The target was a DUF465 domain-containing protein from Erythrobacteraceae, or possibly a single domain of it, with the sequence: MRVAAGSPDRPDHPANREGDEHMVTSHVSALHQKHEGLDRRLRDEMNRPSPDSAIIQLLKKQKLRIKEELAHI

The starting design was an 85-residue minibinder: SARLRRTLMMLKAAATLLSAAAIKRRGRNPRPLVAEAKRGIREVAALRLDRRERYIVRLLREFARKIERGEDSRPVYLELIGLLF

Here is the predicted structure of the unmutated complex.
Amino acid sequence: MRVAAGSPDRPDHPANREGDEHMVTSHVSALHQKHEGLDRRLRDEMNRPSPDSAIIQLLKKQKLRIKEELAHI
Amino acid sequence: SARLRRTLMMLKAAATLLSAAAIKRRGRNPRPLVAEAKRGIREVAALRLDRRERYIVRLLREFARKIERGEDSRPVYLELIGLLF
Repeated sequence: MRVAAGSPDRPDHPANREGDEHMVTSHVSALHQKHEGLDRRLRDEMNRPSPDSAIIQLLKKQKLRIKEELAHI
Repeated sequence: SARLRRTLMMLKAAATLLSAAAIKRRGRNPRPLVAEAKRGIREVAALRLDRRERYIVRLLREFARKIERGEDSRPVYLELIGLLF
């Protein structure tokens, strides 16, 4: 059974509980999407005939920052 | 892919447990969120998992237990993130 999104009358929670749960889950999901996109771009660059090491380093740095962000949630 | 689907199920369970820990720190009851995460853990555990994924499921269960018992769940969460990302 789905609970209607945005309902202030959810039986288990005050009006703000749905926002807290949604915010954390959405944040982790967004970071995962970004990490997957960076991983895909990194793989593509590494598989090129002449990979650009500056692009590779930038992508690796951005992936590391996502892990750091996740660690501080 | 099937591997990506399993990873997303495990991530959703981890995020739900992170939310449970967060609301517990604010003095709210974490049990509904822990129950939701446990349902997700059961769903992924019923699939065919490799050794690494089975270990992740064990950590997810430990994360849930630590939240329920009021124990420090931060180290388990950090290990989960290292495995999932």

The site was largely helical. Binder helix 1 lay along target residues D20 to H32, with L8 and L11 against H32, while binder helix 4 and the terminal F85 covered target K67, L70 and A71. At one edge, binder R26 and R28 formed salt bridges with target D20. All structures and changes in binding described here were computed from predicted interfaces, and none was measured. Each trial edited the working design, meaning the highest-ranked binder at that point.

The first trial combined L18→I in helix 1 with R28→G in the following loop, and the variant ranked lower. L18 had rested against target V24 and I73, and R28 had paired with target D20 while lying near the like-charged R17. The variant could not be placed reliably on the target, and the loss could not be assigned to either edit. Neither was kept.

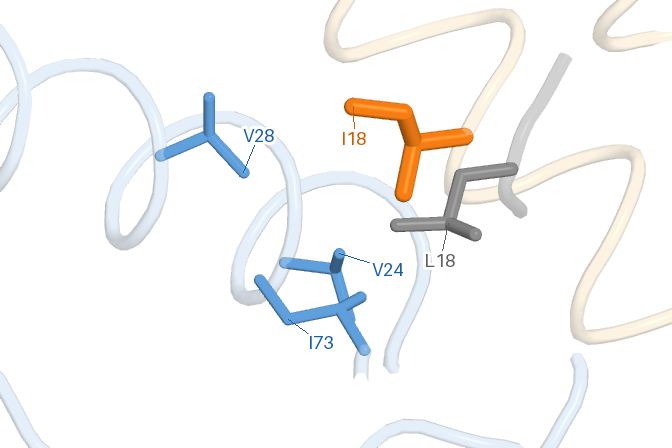
L18→I beside target V24, V28 and I73, with the old side chain in gray, the new one in orange and target residues in blue. Here and below, any dashes link polar atoms that lie close in one sampled model; the description keeps to bonds found in a majority of the models.

With L11→S in helix 1, the modelled interface improved greatly. Leucine had leaned on target H32, whereas serine formed a hydrogen bond to it, suggesting that a small polar group suited the imidazole ring better. The binder also shifted: L4 reached target R43, L8 reached E36, and A15 left T25 and V28 for H32, while L18 lost target V24. This variant became the working design.

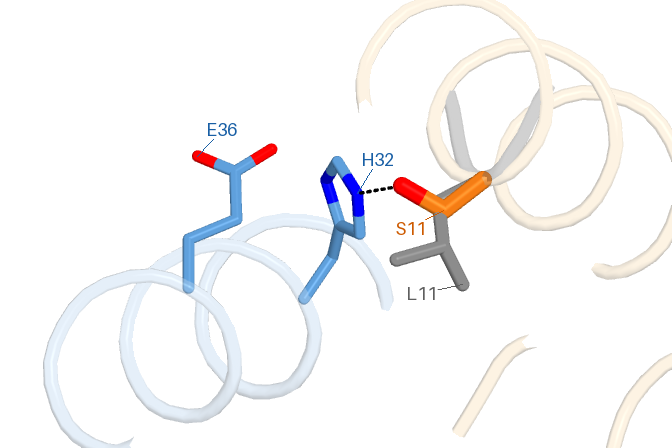
L11→S with target H32 and E36, the two binders superposed.

The edit K12→Y, one position further along, ranked far lower and was discarded. Lysine had lain against target H32, and with tyrosine no dependable binding arrangement emerged. A rigid aromatic ring may not have fitted where a flexible chain could bend around the histidine.

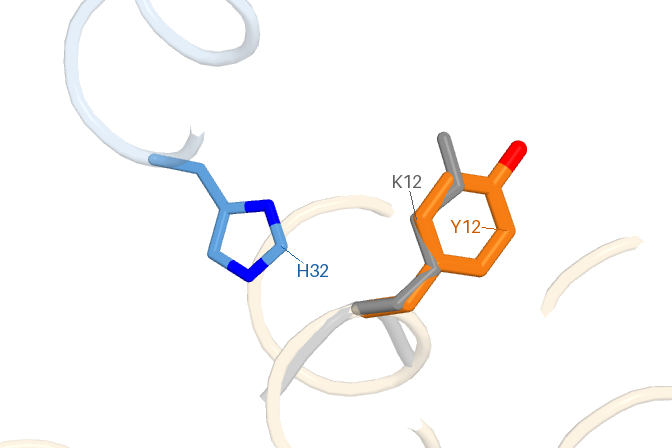
K12→Y with target H32, the two binders superposed.

Pairing L8→S with R25→Y, both in helix 1, left the ranking essentially unchanged. Serine exchanged leucine's packing against target E36 for a hydrogen bond, while tyrosine gave up arginine's hydrogen bond to the backbone of target I73 and found no lasting partner. The edits might have been individually neutral or might have offset each other. The working design stayed as it was.

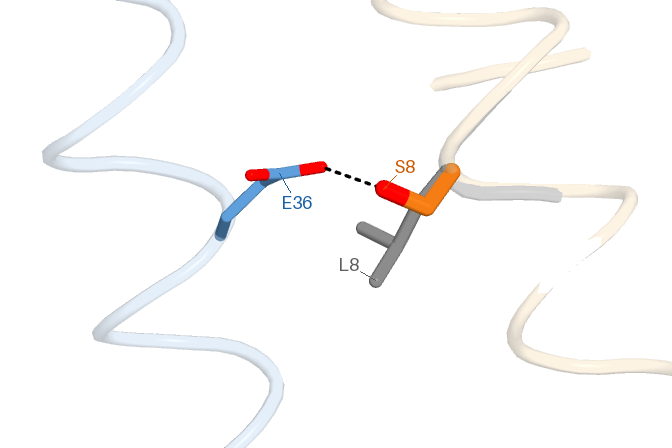
L8→S beside target E36.

After A15→Q in helix 1, the modelled interface deteriorated sharply. The alanine methyl group had sat against target H32, and the glutamine variant had no well-defined position on the target. The helices probably approached too closely here to admit a longer side chain, and alanine was retained.

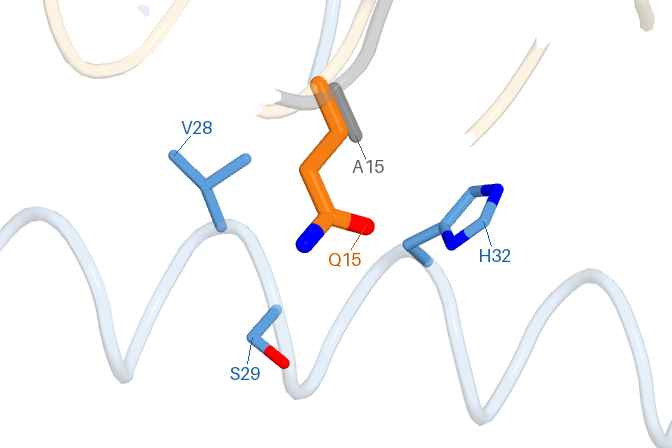
A15→Q among target V28, S29 and H32.

The next trial, I23→K near the end of helix 1, ranked far lower. Isoleucine had made nonpolar contact with the side chain of target E21. Although lysine offered a complementary charge, the prediction did not settle on a pose, which hinted that hydrophobic packing mattered more here. The edit was dropped.

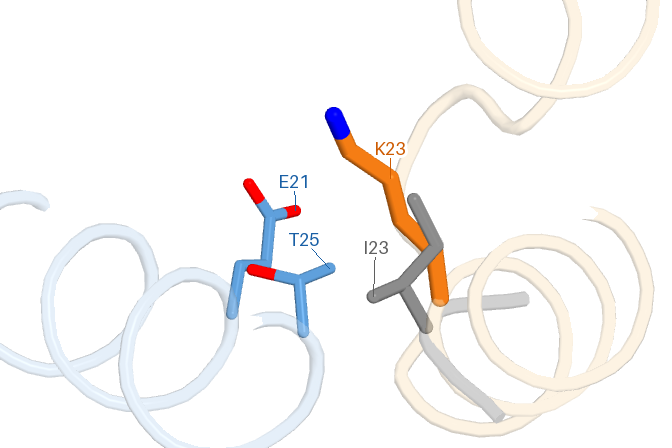
I23→K with target E21 and T25, the two binders superposed.

In helix 4, R74→W caused a large fall in rank. Arginine had donated a hydrogen bond to the backbone of target A71, near the end of a helix, where exposed carbonyls tend to welcome a positive donor. The bulky indole presumably could not do the same, although the variant's placement was too uncertain to show this. R74 remained.

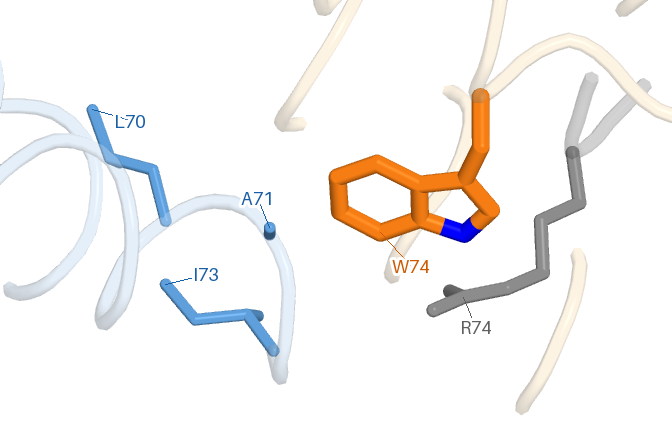
R74→W near target L70, A71 and I73.

Made on its own, L8→S ranked higher and joined S11 in the working design. Packing against target E36 again gave way to a hydrogen bond, and a hydroxyl was plausibly a better neighbour for the carboxylate than leucine had been. By comparison with the earlier pair, R25→Y appeared to have cancelled this benefit.

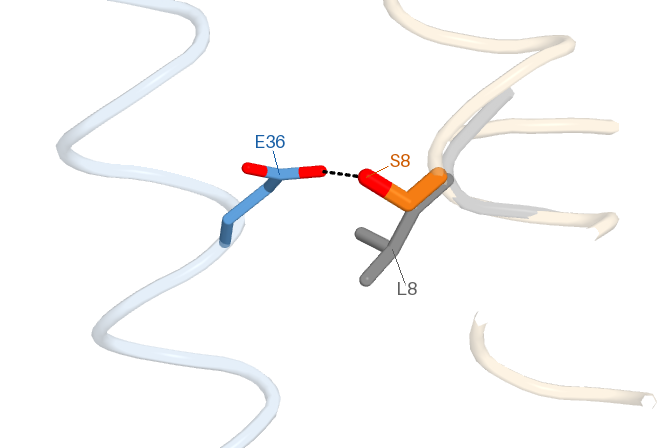
The single edit L8→S beside target E36.

The modelled interface deteriorated severely with L18→S, which was not carried forward. Leucine had occupied a hydrophobic patch formed by target V28, L70 and I73. Serine was probably too small and polar to cover it, and no reliable complex was predicted.

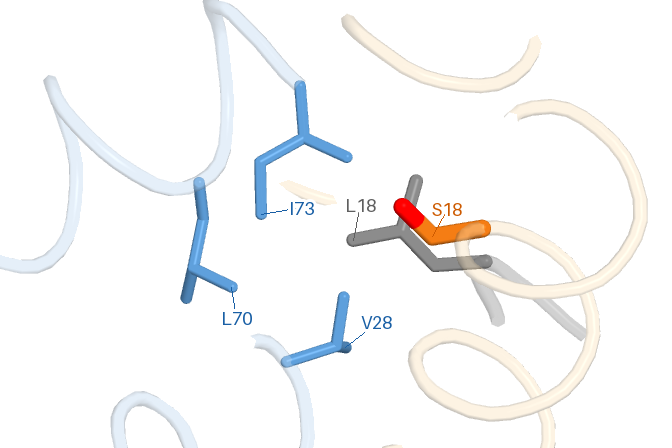
L18→S facing target V28, L70 and I73.

At the end of helix 4, L84→K ranked far lower and was set aside. Leucine had only grazed target H35, so its contacts did not explain why the variant lacked a clear pose. It may have supported the binder's own fold or helped to position the neighbouring F85.

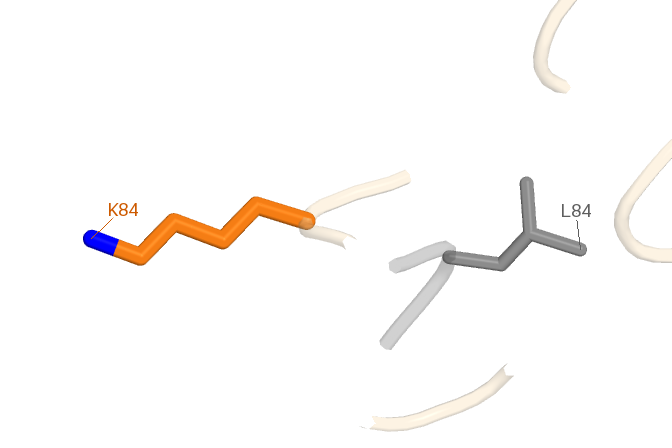
L84→K with the two binders superposed and no target residue near enough to be drawn.

A further edit at position 18, L18→V, ranked lower. Valine preserved the contacts with target V28 and I73 but no longer reached L70. The penalty was milder than for serine, consistent with a patch that favored both hydrophobic character and sufficient bulk. Leucine stayed in place.

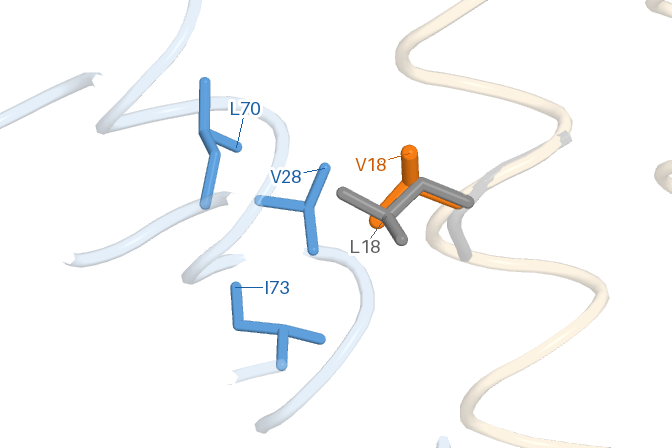
L18→V facing target V28, L70 and I73.

Tested alone, R28→G made no appreciable difference and was not adopted. Arginine had contacted target R17 and E21, forming a salt bridge with the latter, whereas glycine merely brushed them. Relief from the repulsion by R17 may have balanced the lost salt bridge.

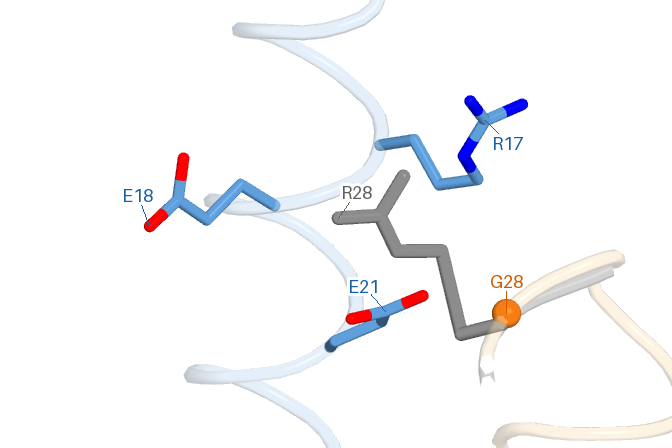
R28→G near target R17, E18 and E21.

When I23→K was repeated on the working design that now carried S8, it again ranked far lower and was rejected. This time a pose was obtained, in which lysine lay against target E21 and formed a salt bridge with it, while binder R28 lost its packing on target R17. The new ion pair evidently did not make up for removing isoleucine.

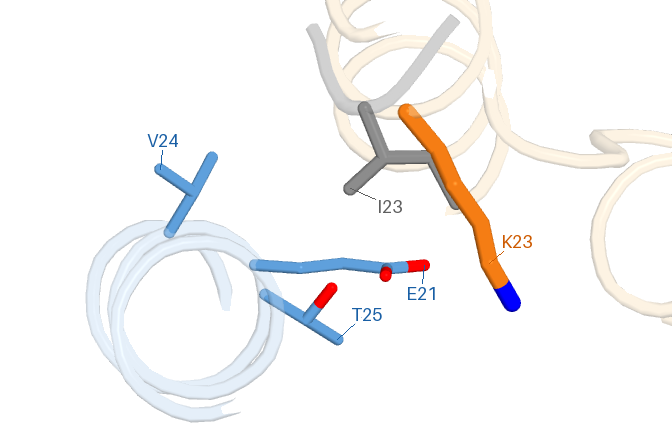
I23→K beside target E21, V24 and T25.

With I23→R, the modelled interface also deteriorated greatly. Arginine kept the packing against target E21 and added a salt bridge, so the contacts alone did not account for the result. Both long cationic residues may have been costly to desolvate, or repelled by the binder's nearby arginines. Isoleucine was kept.

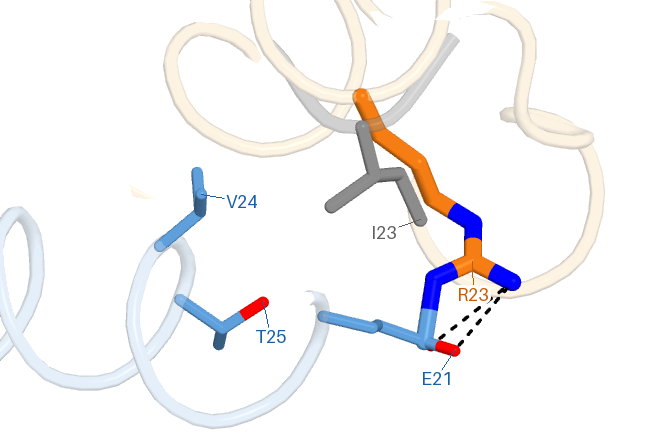
I23→R beside target E21, V24 and T25.

The combination of L18→I in helix 1 and Y77→K in helix 4 ranked higher. Isoleucine held on to target V28 and I73 but lost L70. Tyrosine had made only marginal contact with target L70 and A71, whereas lysine lay against A71 and hydrogen-bonded to its backbone. Binder I23 also gained contact with target V24. Neither edit was tested alone, so the gain belonged to the pair, and both entered the working design.

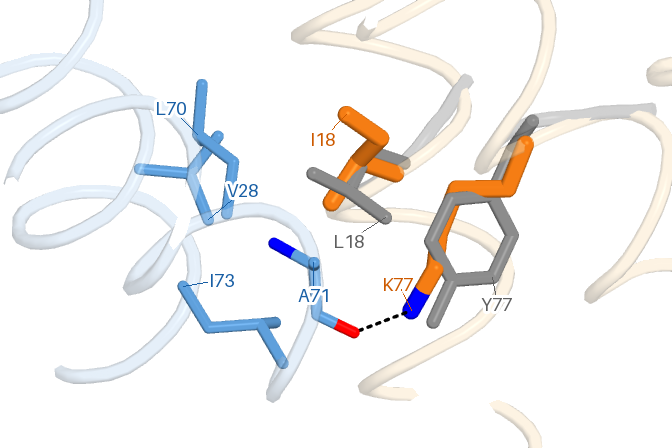
L18→I and Y77→K with target V28, L70, A71 and I73.

Introducing I18→V together with R26→V lowered the rank greatly. I18 had covered target V28 and I73, and R26, at the end of helix 1, had lain across target V24. Neither valine maintained contact with the target. Shortening both side chains probably loosened this stretch of helix from the site, though their separate contributions were unresolved. Both edits were discarded.

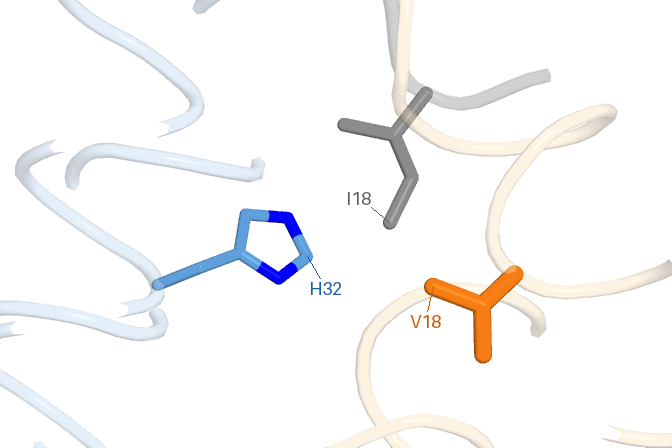
I18→V with target H32, the two binders superposed.

The edits R25→K in helix 1 and I81→L in helix 4 together ranked level with the working design. Lysine lost the hydrogen bond to the backbone of target I73, and leucine kept target L70 and A71 but not K67. In possible compensation, binder K77 gained a hydrogen bond to the backbone of target L70, and binder F85 reached K67. The pair was not retained.

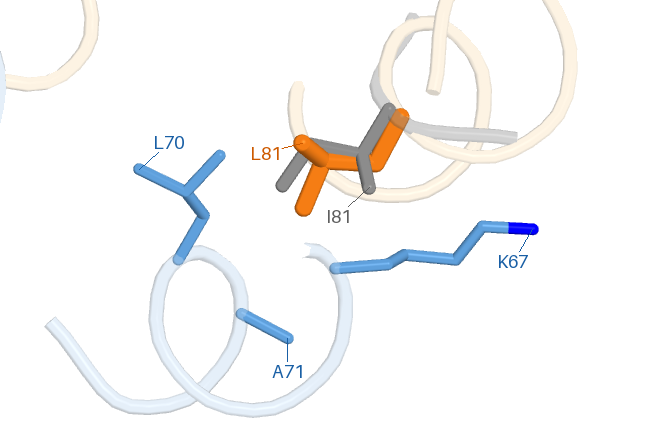
I81→L against target K67, L70 and A71.

Following I23→V, the ranking held steady and the working design was left unchanged. Valine still touched target E21, although it no longer reached V24. Set against lysine and arginine, this suggested that a branched hydrophobic side chain mattered more here than its exact length.

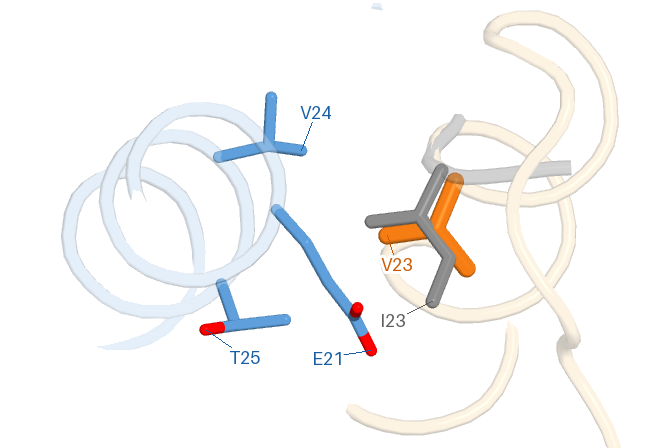
I23→V beside target E21, V24 and T25.

The best design overall carried L8→S, L11→S, L18→I and Y77→K. It ranked far higher than the start, and its interface was predicted with confidence. Its sequence was: SARLRRTSMMSKAAATLISAAAIKRRGRNPRPLVAEAKRGIREVAALRLDRRERYIVRLLREFARKIERGEDSRPVKLELIGLLF

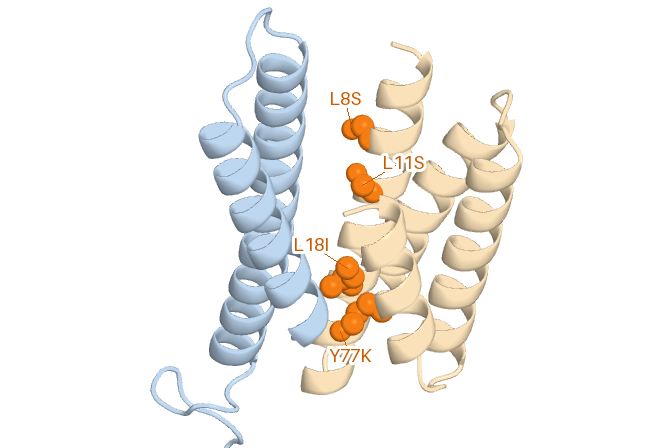
The final complex, with the target in pale blue, the binder in pale orange and side chains that differ from the start as orange spheres.

Taken together, the predictions favored a binder whose first helix matched the changing chemistry of the target surface. Small hydrogen-bonding side chains suited binder positions 8 and 11, opposite target E36 and H32, with the larger gain at 11. Around H32, the flexible K12 and small A15 were preferred to bulkier replacements. Position 18 called for a hydrophobic residue the size of leucine or isoleucine against target V28 and I73, although isoleucine was only tested in pairs, with mixed outcomes. Position 23 accepted isoleucine or valine, but not lysine or arginine, even when these formed a salt bridge with target E21.

At the target's C-terminal end, the favored design offered long, positive hydrogen-bond donors, binder R25, R74 and K77, to the backbone of A71 and I73. Binder L78, I81 and F85 supplied hydrophobic cover around target L70 and A71. Loop position 28 tolerated glycine, and conservative edits at 25 and 81 were tolerated together. The predictions disfavored aromatic replacements at 12, 74 and probably 25, a smaller or polar residue at 18, and lysine in place of L84.